Recognition of a RelE/ParE family toxin by a nanobody

A binder at this site faces two kinds of chemistry side by side. Nonpolar groups on the target's helices and N-terminal strand lie near acidic side chains, and covering the former without stripping water from the latter is difficult. The target is a type II toxin-antitoxin system RelE/ParE family toxin from Alphaproteobacteria, possibly one domain of it. All structures here are models, and every statement about binding comes from computation rather than experiment.

Target sequence: MNFAFTPDAQVDLLDIGETIARDNPERAATYIEELLDRTAQIAGQPNLYRQRPEWGGAVRSARFGSYLILFETSDEGVTILRYLHGRRDIGTIMSEEPE

Starting nanobody: QVQLQESGGGLVQPGGSLRLSCAASGSIDIILYSGWYRQTPGNQRELVATIFIWGSKDYADSLKGRFTISRENAENTVYLQMNSLKPEDTAIYYCKYRVFLSSGRNEDYWGQGTQVTVSS

Here is the predicted structure of the unmutated complex.
């Protein structure tokens, strides 16, 4: 199944990589690869993951470590909306930042 | 699917400069990192430089200061500026892209190699 990333999701990936690279450059690369592997797994079976209507009508979430992967499904496939740290106020972020 | 186009190699005198480029085309969703390796006969490929998606750069210790890696995101092109070239820099230079494809795979792509020859 094809899937796409929003610009916000791409920036989130950059921020995660930069954050990890400050302390462990080798781990930053492998972590981003692992995160993308999980993203592909999610996109292969998106309906297995919990719906989150409180964050958007078609939004679903999946956990990867300390992060949540937020995505939505449509006739064209899966769109990755955000990669957000679970300690953040997800509801506020999703209501204030268009994709 | 992904095609790489390398250019910029050739013959140059010691002390000279060359700029290698490597453009990637095809169905690419995310470039995780890209960079350059080089190889001399009878030896393994060695890392020259890498640039990561978040912008950080990694160089082989012996080449830092003489070689600079950079990237043009609009055209998916990575460059290697090689200054103060020495005969020991003579090698085949390969570009590498590690990409993420919408088919759900992280994959490596290698260029065909371009010869750099530094001789008086």
């Amino acid at each position: 199944m094809n899937f796409a990333f929003t610009p916000d999701a791409q920036v989130d990936l950059l921020d995660i990589g930069e954050t990890i690279a400050r302390d462990n450059p080798e781990r930053a690369a492998t972590y981003i690869e692992e995160l993308l592997d999980r993203t592909a797994q999610i996109a292969g079976q998106p309906n297995l993951y919990r719906q989150r209507p409180e964050w958007g009508g078609a939004v679903r979430s999946a956990r990867f470590g300390s992060y949540l992967i937020l995505f939505e499904t449509s006739d064209e496939g899966v769109t990755i909306l955000r990669y957000l740290h679970g300690r953040r106020d997800i509801g506020t972020i999703m209501s204030e930042e268009p994709e | 699917q992904v095609q790489l186009q390398e250019s910029g190699g050739g013959l140059v005198q010691p002390g000279g400069s060359l700029r290698l480029s490597c453009a990637a085309s095809g169905s690419i969703d995310i470039i995780l990192y890209s960079g350059w390796y080089r190889q001399t006969p009878g030896n393994q490929r060695e890392l020259v430089a890498t640039i990561f998606i978040w912008g950080s750069k990694d160089y082989a210790d012996s080449l830092k200061g003489r070689f600079t890696i950079s990237r043009e995101n609009a055209e998916n092109t990575v460059y290697l500026q090689m200054n103060s070239l020495k005969p020991e820099d003579t090698a085949i230079y390969y570009c590498k892209y590690r990409v993420f494809l919408s088919s759900g795979r992280n994959e490596d792509y290698w260029g065909q190699g371009t010869q750099v020859t530094v001789s008086s």

Numbering runs sequentially along each chain, without an antibody scheme. Mutations are always in the binder, and each mutant is compared with the parent sequence, the best design up to that point.

Initially, the binder's CDR1 places I30 on target F5 and L32 on target L36. In CDR2, F52 meets target A29, I53 meets target L14, and W54 lies across target G17, E18, A28 and A29. In CDR3, R98 forms a salt bridge with target E33, N106 hydrogen-bonds to target D37, and F100 rests against target F3, F5, L36 and A40.

F52->V/W54->R is expected to reduce affinity greatly. Both CDR2 aromatics give way, one to a small side chain and one to a charge, and the model no longer settles on a reliable binding arrangement. Lost cover over the target's helices is a plausible cause, though the mutations cannot be separated.

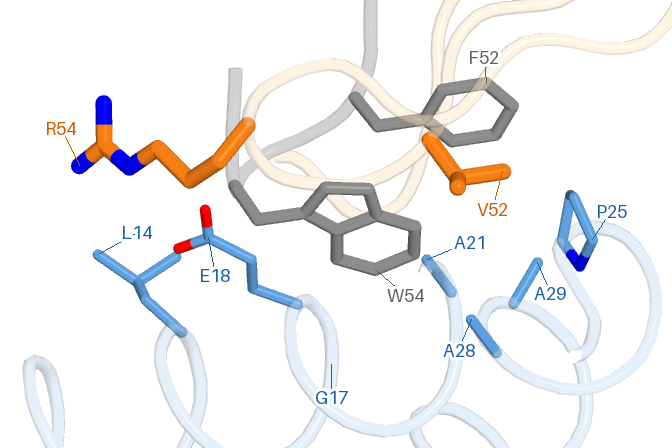
F52->V/W54->R near target G17, E18, A28 and A29, with old side chains gray, new ones orange and target residues blue. The close-ups each come from a single predicted structure, whose polar contacts are dashed; the discussion ignores those that don't recur across predictions.

F52->Y/S102->R/N106->I is expected to enhance affinity. Y52 keeps the contact with target A29, while R102 only grazes target F3. I106 trades the hydrogen bond to target D37 for packing against target E33, and binder D29 now reaches target F5. Added nonpolar contact may outweigh the lost bond, but no single mutation can be credited. All three enter the parent sequence.

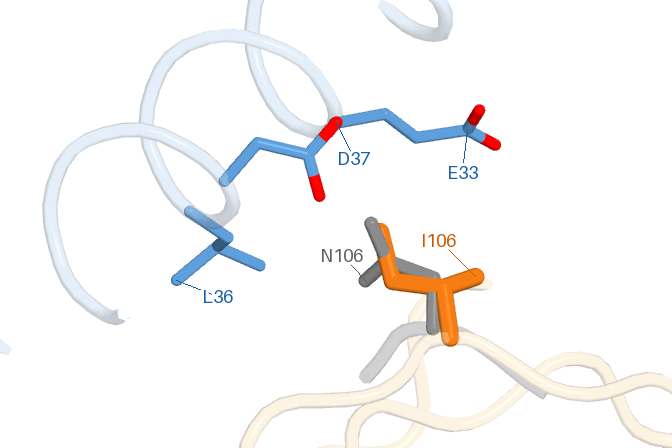
N106->I beside target E33, L36 and D37.

With W54->Y/I106->K, predicted binding is much weaker. Y54 adds a hydrogen bond to the backbone of target A29, and K106 forms salt bridges with target E33 and D37. Meanwhile, binder L32 loses its packing with target L36, R98 with target E33, and F100 with target A40. Polar bonds must compete with water, and here they apparently fail to repay the lost packing.

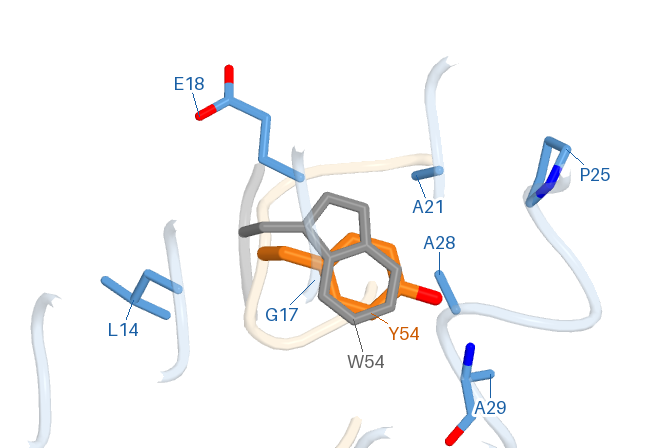
W54->Y near target G17, E18, A21, A28 and A29.

R98->H/F100->M is predicted to be harmful. H98 offers target E33 a hydrogen bond in place of a salt bridge, and I106 slips off that glutamate. Flexible M100 retains target F3, F5 and L36 but misses A40. Either mutation could account for the decline.

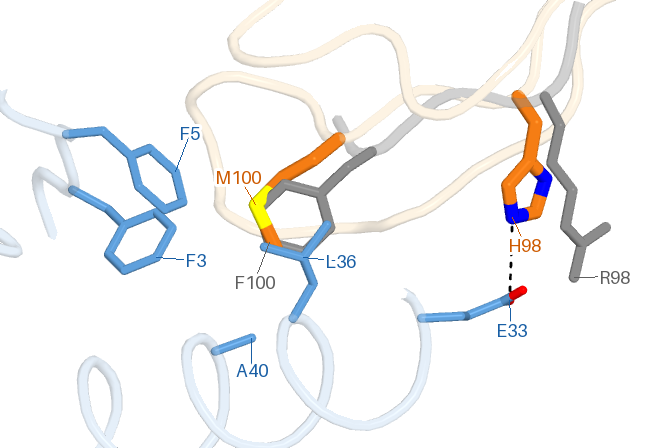
R98->H/F100->M among target F3, F5, E33, L36 and A40.

The I53->L mutant is expected to be a stronger binder and becomes the parent sequence. Both isomers of this CDR2 residue rest on target L14, so the contacts do not explain the gain. Moving the branch away from the backbone may allow a closer fit.

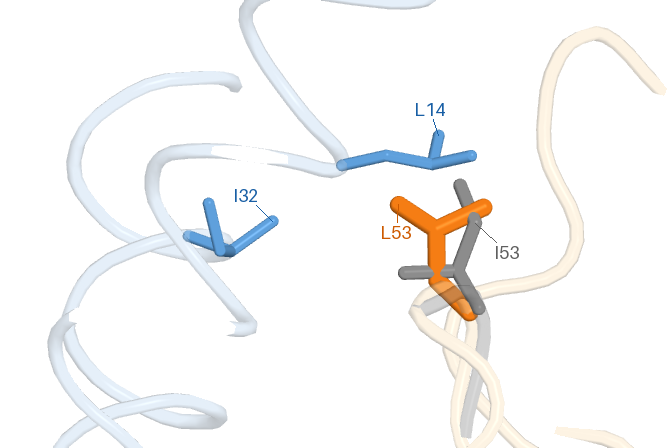
I53->L beside target L14 and I32.

L32->I, the reverse exchange in CDR1, is predicted to be helpful and is also retained. Old and new side chains alike touch target E33 and L36. With partners and hydrophobicity essentially unchanged, a subtle preference of shape is the likely explanation.

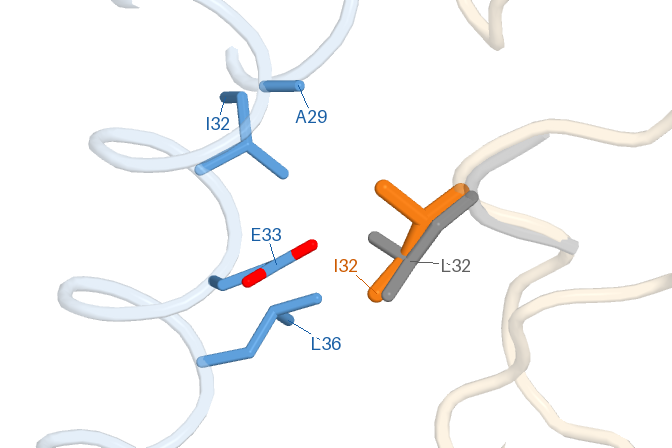
Binder L32->I beside target A29, I32, E33 and L36.

L53->R/R102->K is expected to reduce affinity. R53 still lies against target L14, and K102, like the arginine before it, only brushes target F3. The contacts change little, although bringing a charge to an aliphatic surface may carry a desolvation cost.

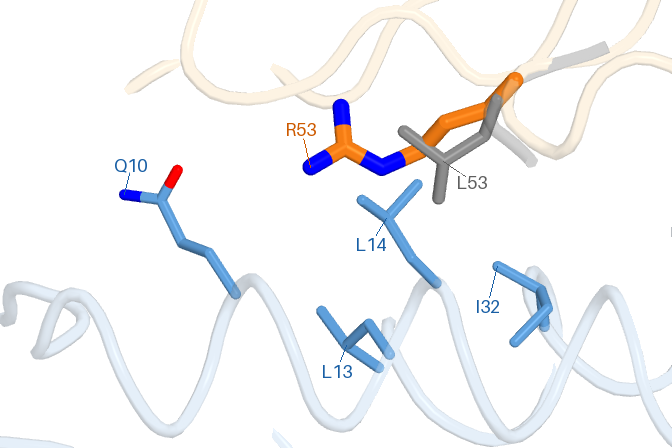
L53->R near target Q10, L13, L14 and I32.

For I30->A, predicted binding is far weaker. The CDR1 isoleucine lies against target F5, whereas alanine makes no lasting contact with the target. Since this mutation stands alone, it shows that the models depend heavily on this side chain, probably for its cover of the aromatic ring.

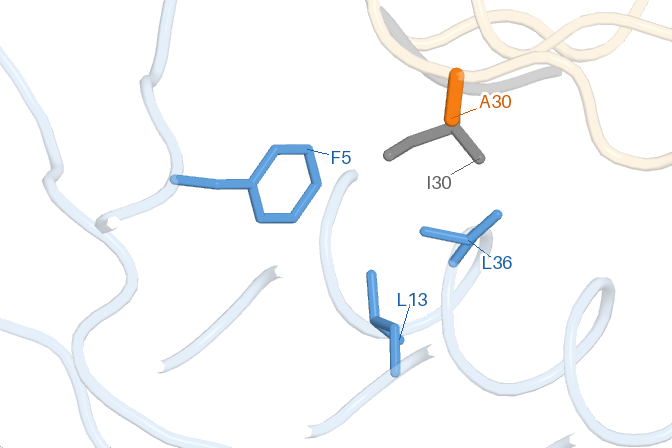
I30->A near target F5, L13 and L36.

Y52->V/F100->L/G104->D is expected to be a much weaker binder. V52 no longer reaches target A29, and L100 keeps target F3 and F5 but gives up L36 and A40. D104 brings a carboxylate against target F3, and R98 loses its packing on target E33. Smaller side chains and a charge beside a nonpolar ring could all contribute.

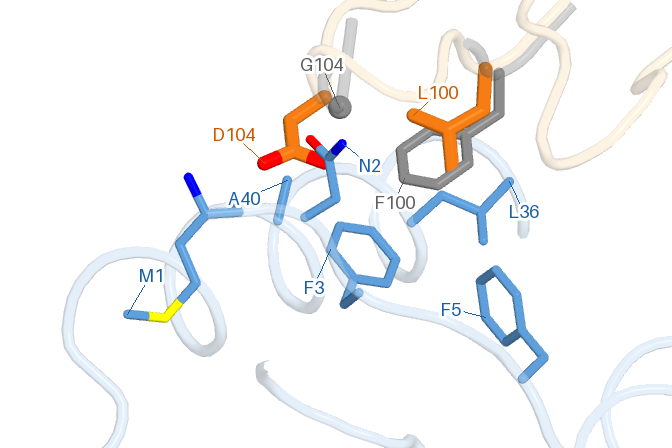
F100->L/G104->D near target F3, F5, L36 and A40.

W54->Y, this time alone, is predicted to be harmful. In the current parent sequence, the indole spans target G17, E18, A21, A28 and A29 and extends to L14 and I32. Tyrosine again hydrogen-bonds to the backbone of target A29 but loses those last two aliphatic partners. The small glycine and alanines leave room for a broad ring, whose coverage seems worth more than the bond.

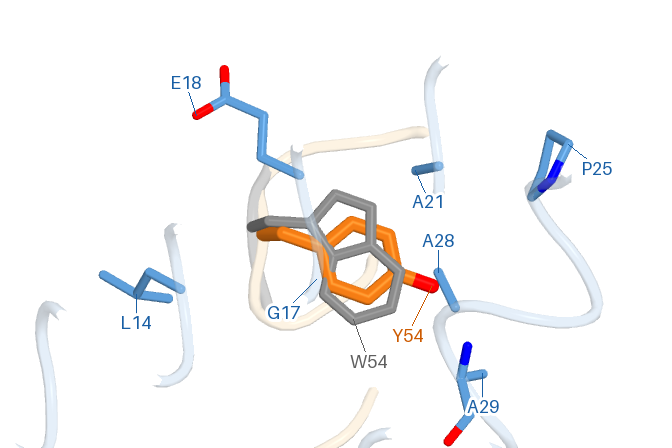
W54->Y near target L14, G17, E18, A21, A28 and A29.

D29->A/D108->T is expected to enhance affinity, and both mutations are carried forward. Binder A29 keeps the contact with target F5 without the carboxylate, while position 108 has no stable partner before or after. Elsewhere, I30 gains target L13, and R102 forms a backbone-to-backbone hydrogen bond with target F3. Removing negative charge may suit this acidic site, though the share of each mutation is unknown.

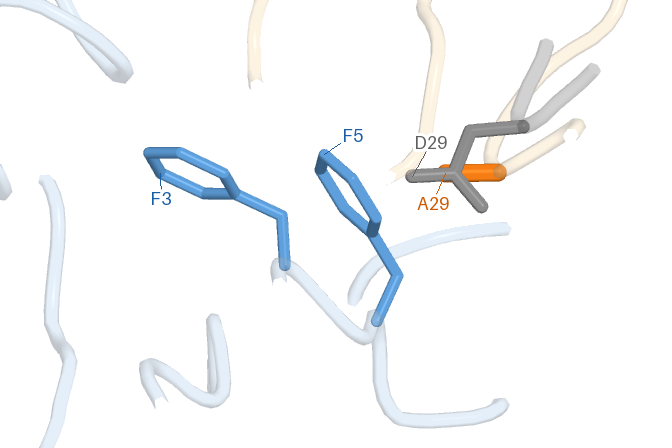
Binder D29->A beside target F3 and F5.

D58->E is predicted to be harmless, with no clear benefit, so the parent sequence stands. Neither acid makes steady contact with the target from this CDR2 position, and the charge is conserved.

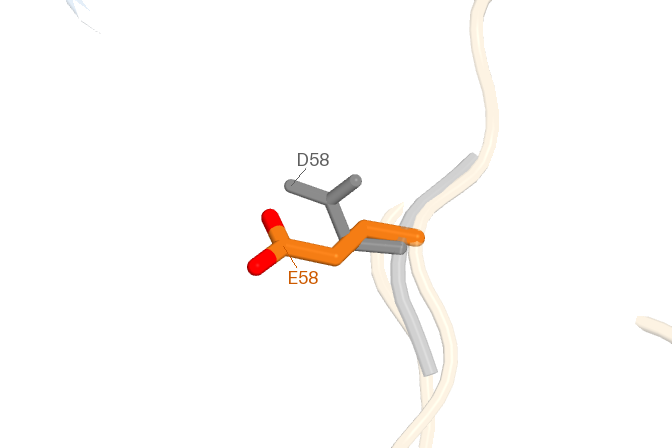
D58->E, with no target residue close enough to be drawn.

Predicted binding is weaker for I30->Y/R98->K/I106->Q. Y30 keeps target L13 but leaves F5, instead touching target Q10 and hydrogen-bonding to its backbone. K98 preserves the salt bridge to target E33 without the packing, and Q106 adds hydrogen bonds to target D37 and the E33 backbone. W54 also loses target I32. Again, new polar bonds seem a poor exchange for nonpolar contact.

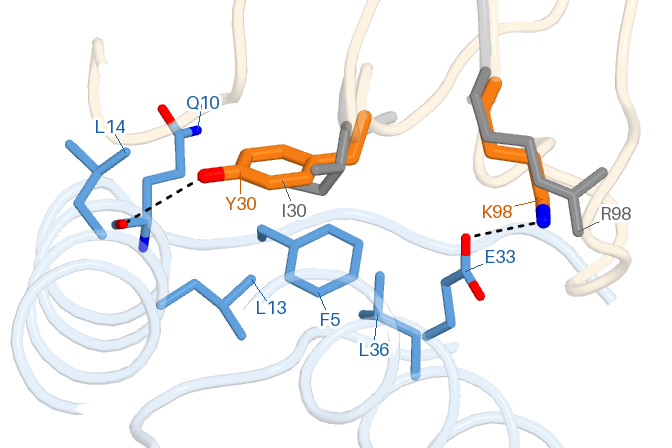
I30->Y/R98->K near target F5, Q10, L13 and E33.

A29->M/I32->F is expected to reduce affinity sharply. M29 spreads over target F3, A4 and F5, while F32 shifts from target L36 toward target A29 and I32, keeping E33. Although I106 picks up target L36, both I30 and L53 lose target L13, and W54 loses target A21. The added bulk may unseat neighbouring loops.

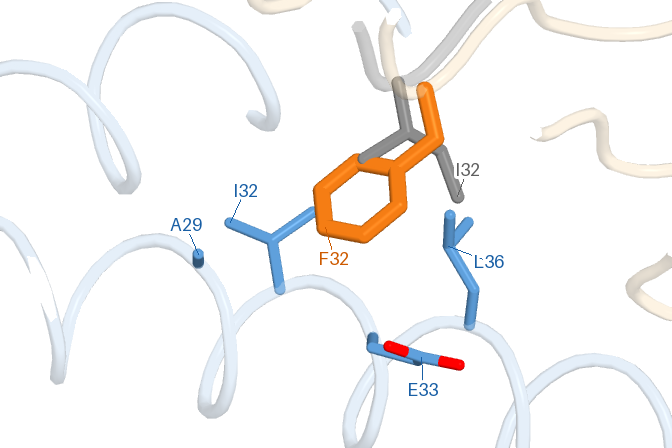
Binder I32->F beside target A29, I32, E33 and L36.

F100->P is predicted to be very harmful. Of the phenylalanine's partners, proline retains only target L36. Binder A29 loses target F5 and W54 loses target L14, and new contacts from I30 to target Q10 and I106 to target L36 do not compensate. Proline both removes the aromatic ring and constrains the backbone, possibly distorting CDR3.

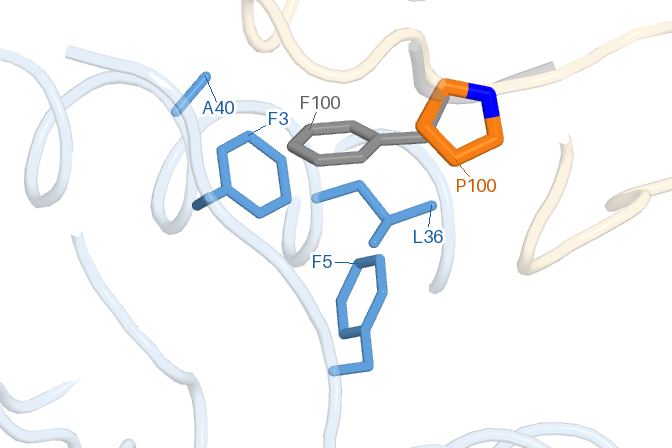
F100->P near target F3, F5, L36 and A40.

A29->F/R102->S is expected to leave affinity about the same and is not adopted. F29 adds target F3 to its contact with F5, but S102 lacks the backbone hydrogen bond to target F3. I30 gains target L36, while it and L53 lose target L13. These gains and losses may cancel.

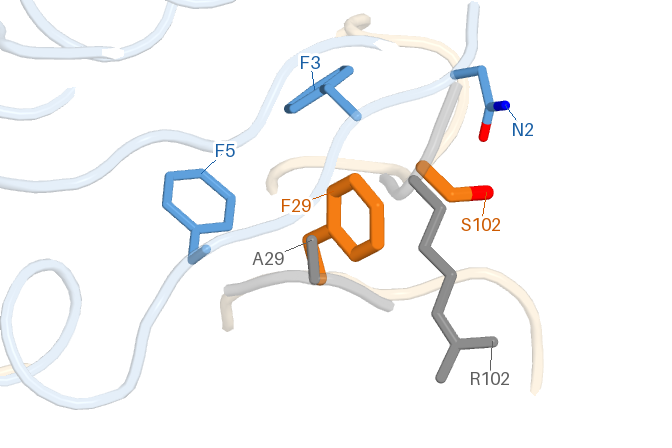
Binder A29->F/R102->S beside target N2, F3 and F5.

The F100->V mutant is expected to be a weaker binder. Valine touches target F3 and L36 but not F5 or A40. I106 gains target L36 and D37, yet I30, L53 and W54 lose target L13, L14 and A21, respectively. Hydrophobicity alone appears insufficient without the reach to join strand and helix.

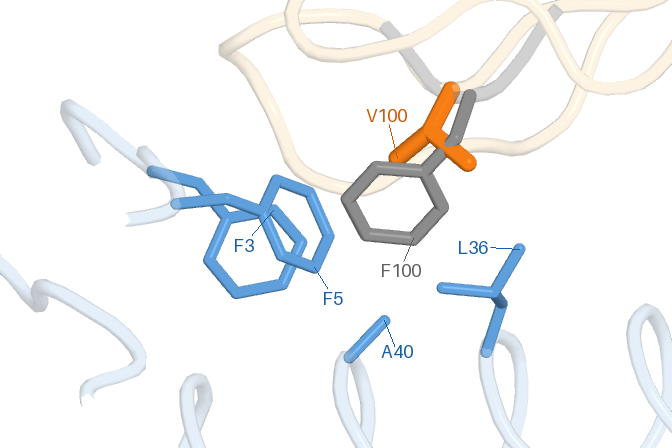
F100->V near target F3, F5, L36 and A40.

The best design therefore carries D29->A/L32->I/F52->Y/I53->L/S102->R/N106->I/D108->T. Its interface is modelled with confidence, and its predicted binding is much stronger than that of the starting nanobody.

Final nanobody: QVQLQESGGGLVQPGGSLRLSCAASGSIAIIIYSGWYRQTPGNQRELVATIYLWGSKDYADSLKGRFTISRENAENTVYLQMNSLKPEDTAIYYCKYRVFLRSGRIETYWGQGTQVTVSS

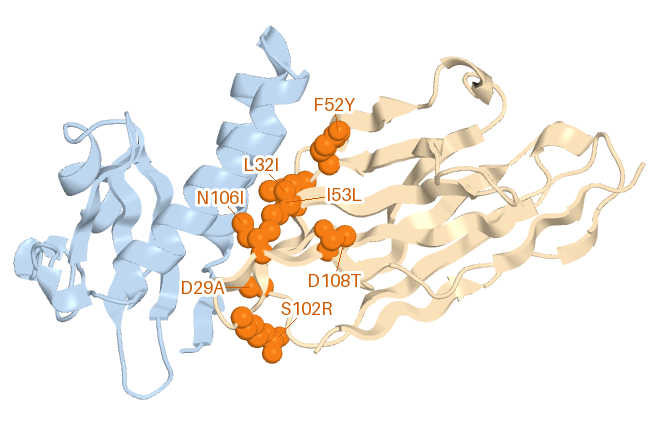
The final complex, with the target pale blue, the binder pale orange and side chains that differ from the start shown as orange spheres.

The predictions favor a largely nonpolar interface built on three binder positions, each tested by single mutation. I30 covers target F5 and L13, W54 lays a broad ring over the helical surface around target G17 and A28, and F100 links target F3 and F5 to L36 and A40. Around them, the models prefer binder I32 against target L36 and binder L53 against target L13 and L14.

Evidence from combined mutations is less certain, but it supports an aromatic at binder position 52, arginine at 98 paired with target E33, isoleucine at 106, and uncharged residues at 29 and 108. Bulk at 32 and charge at 53 or 104 are suspect. Above all, the predictions argue against shrinking the three main side chains or giving up close packing to gain hydrogen bonds and salt bridges.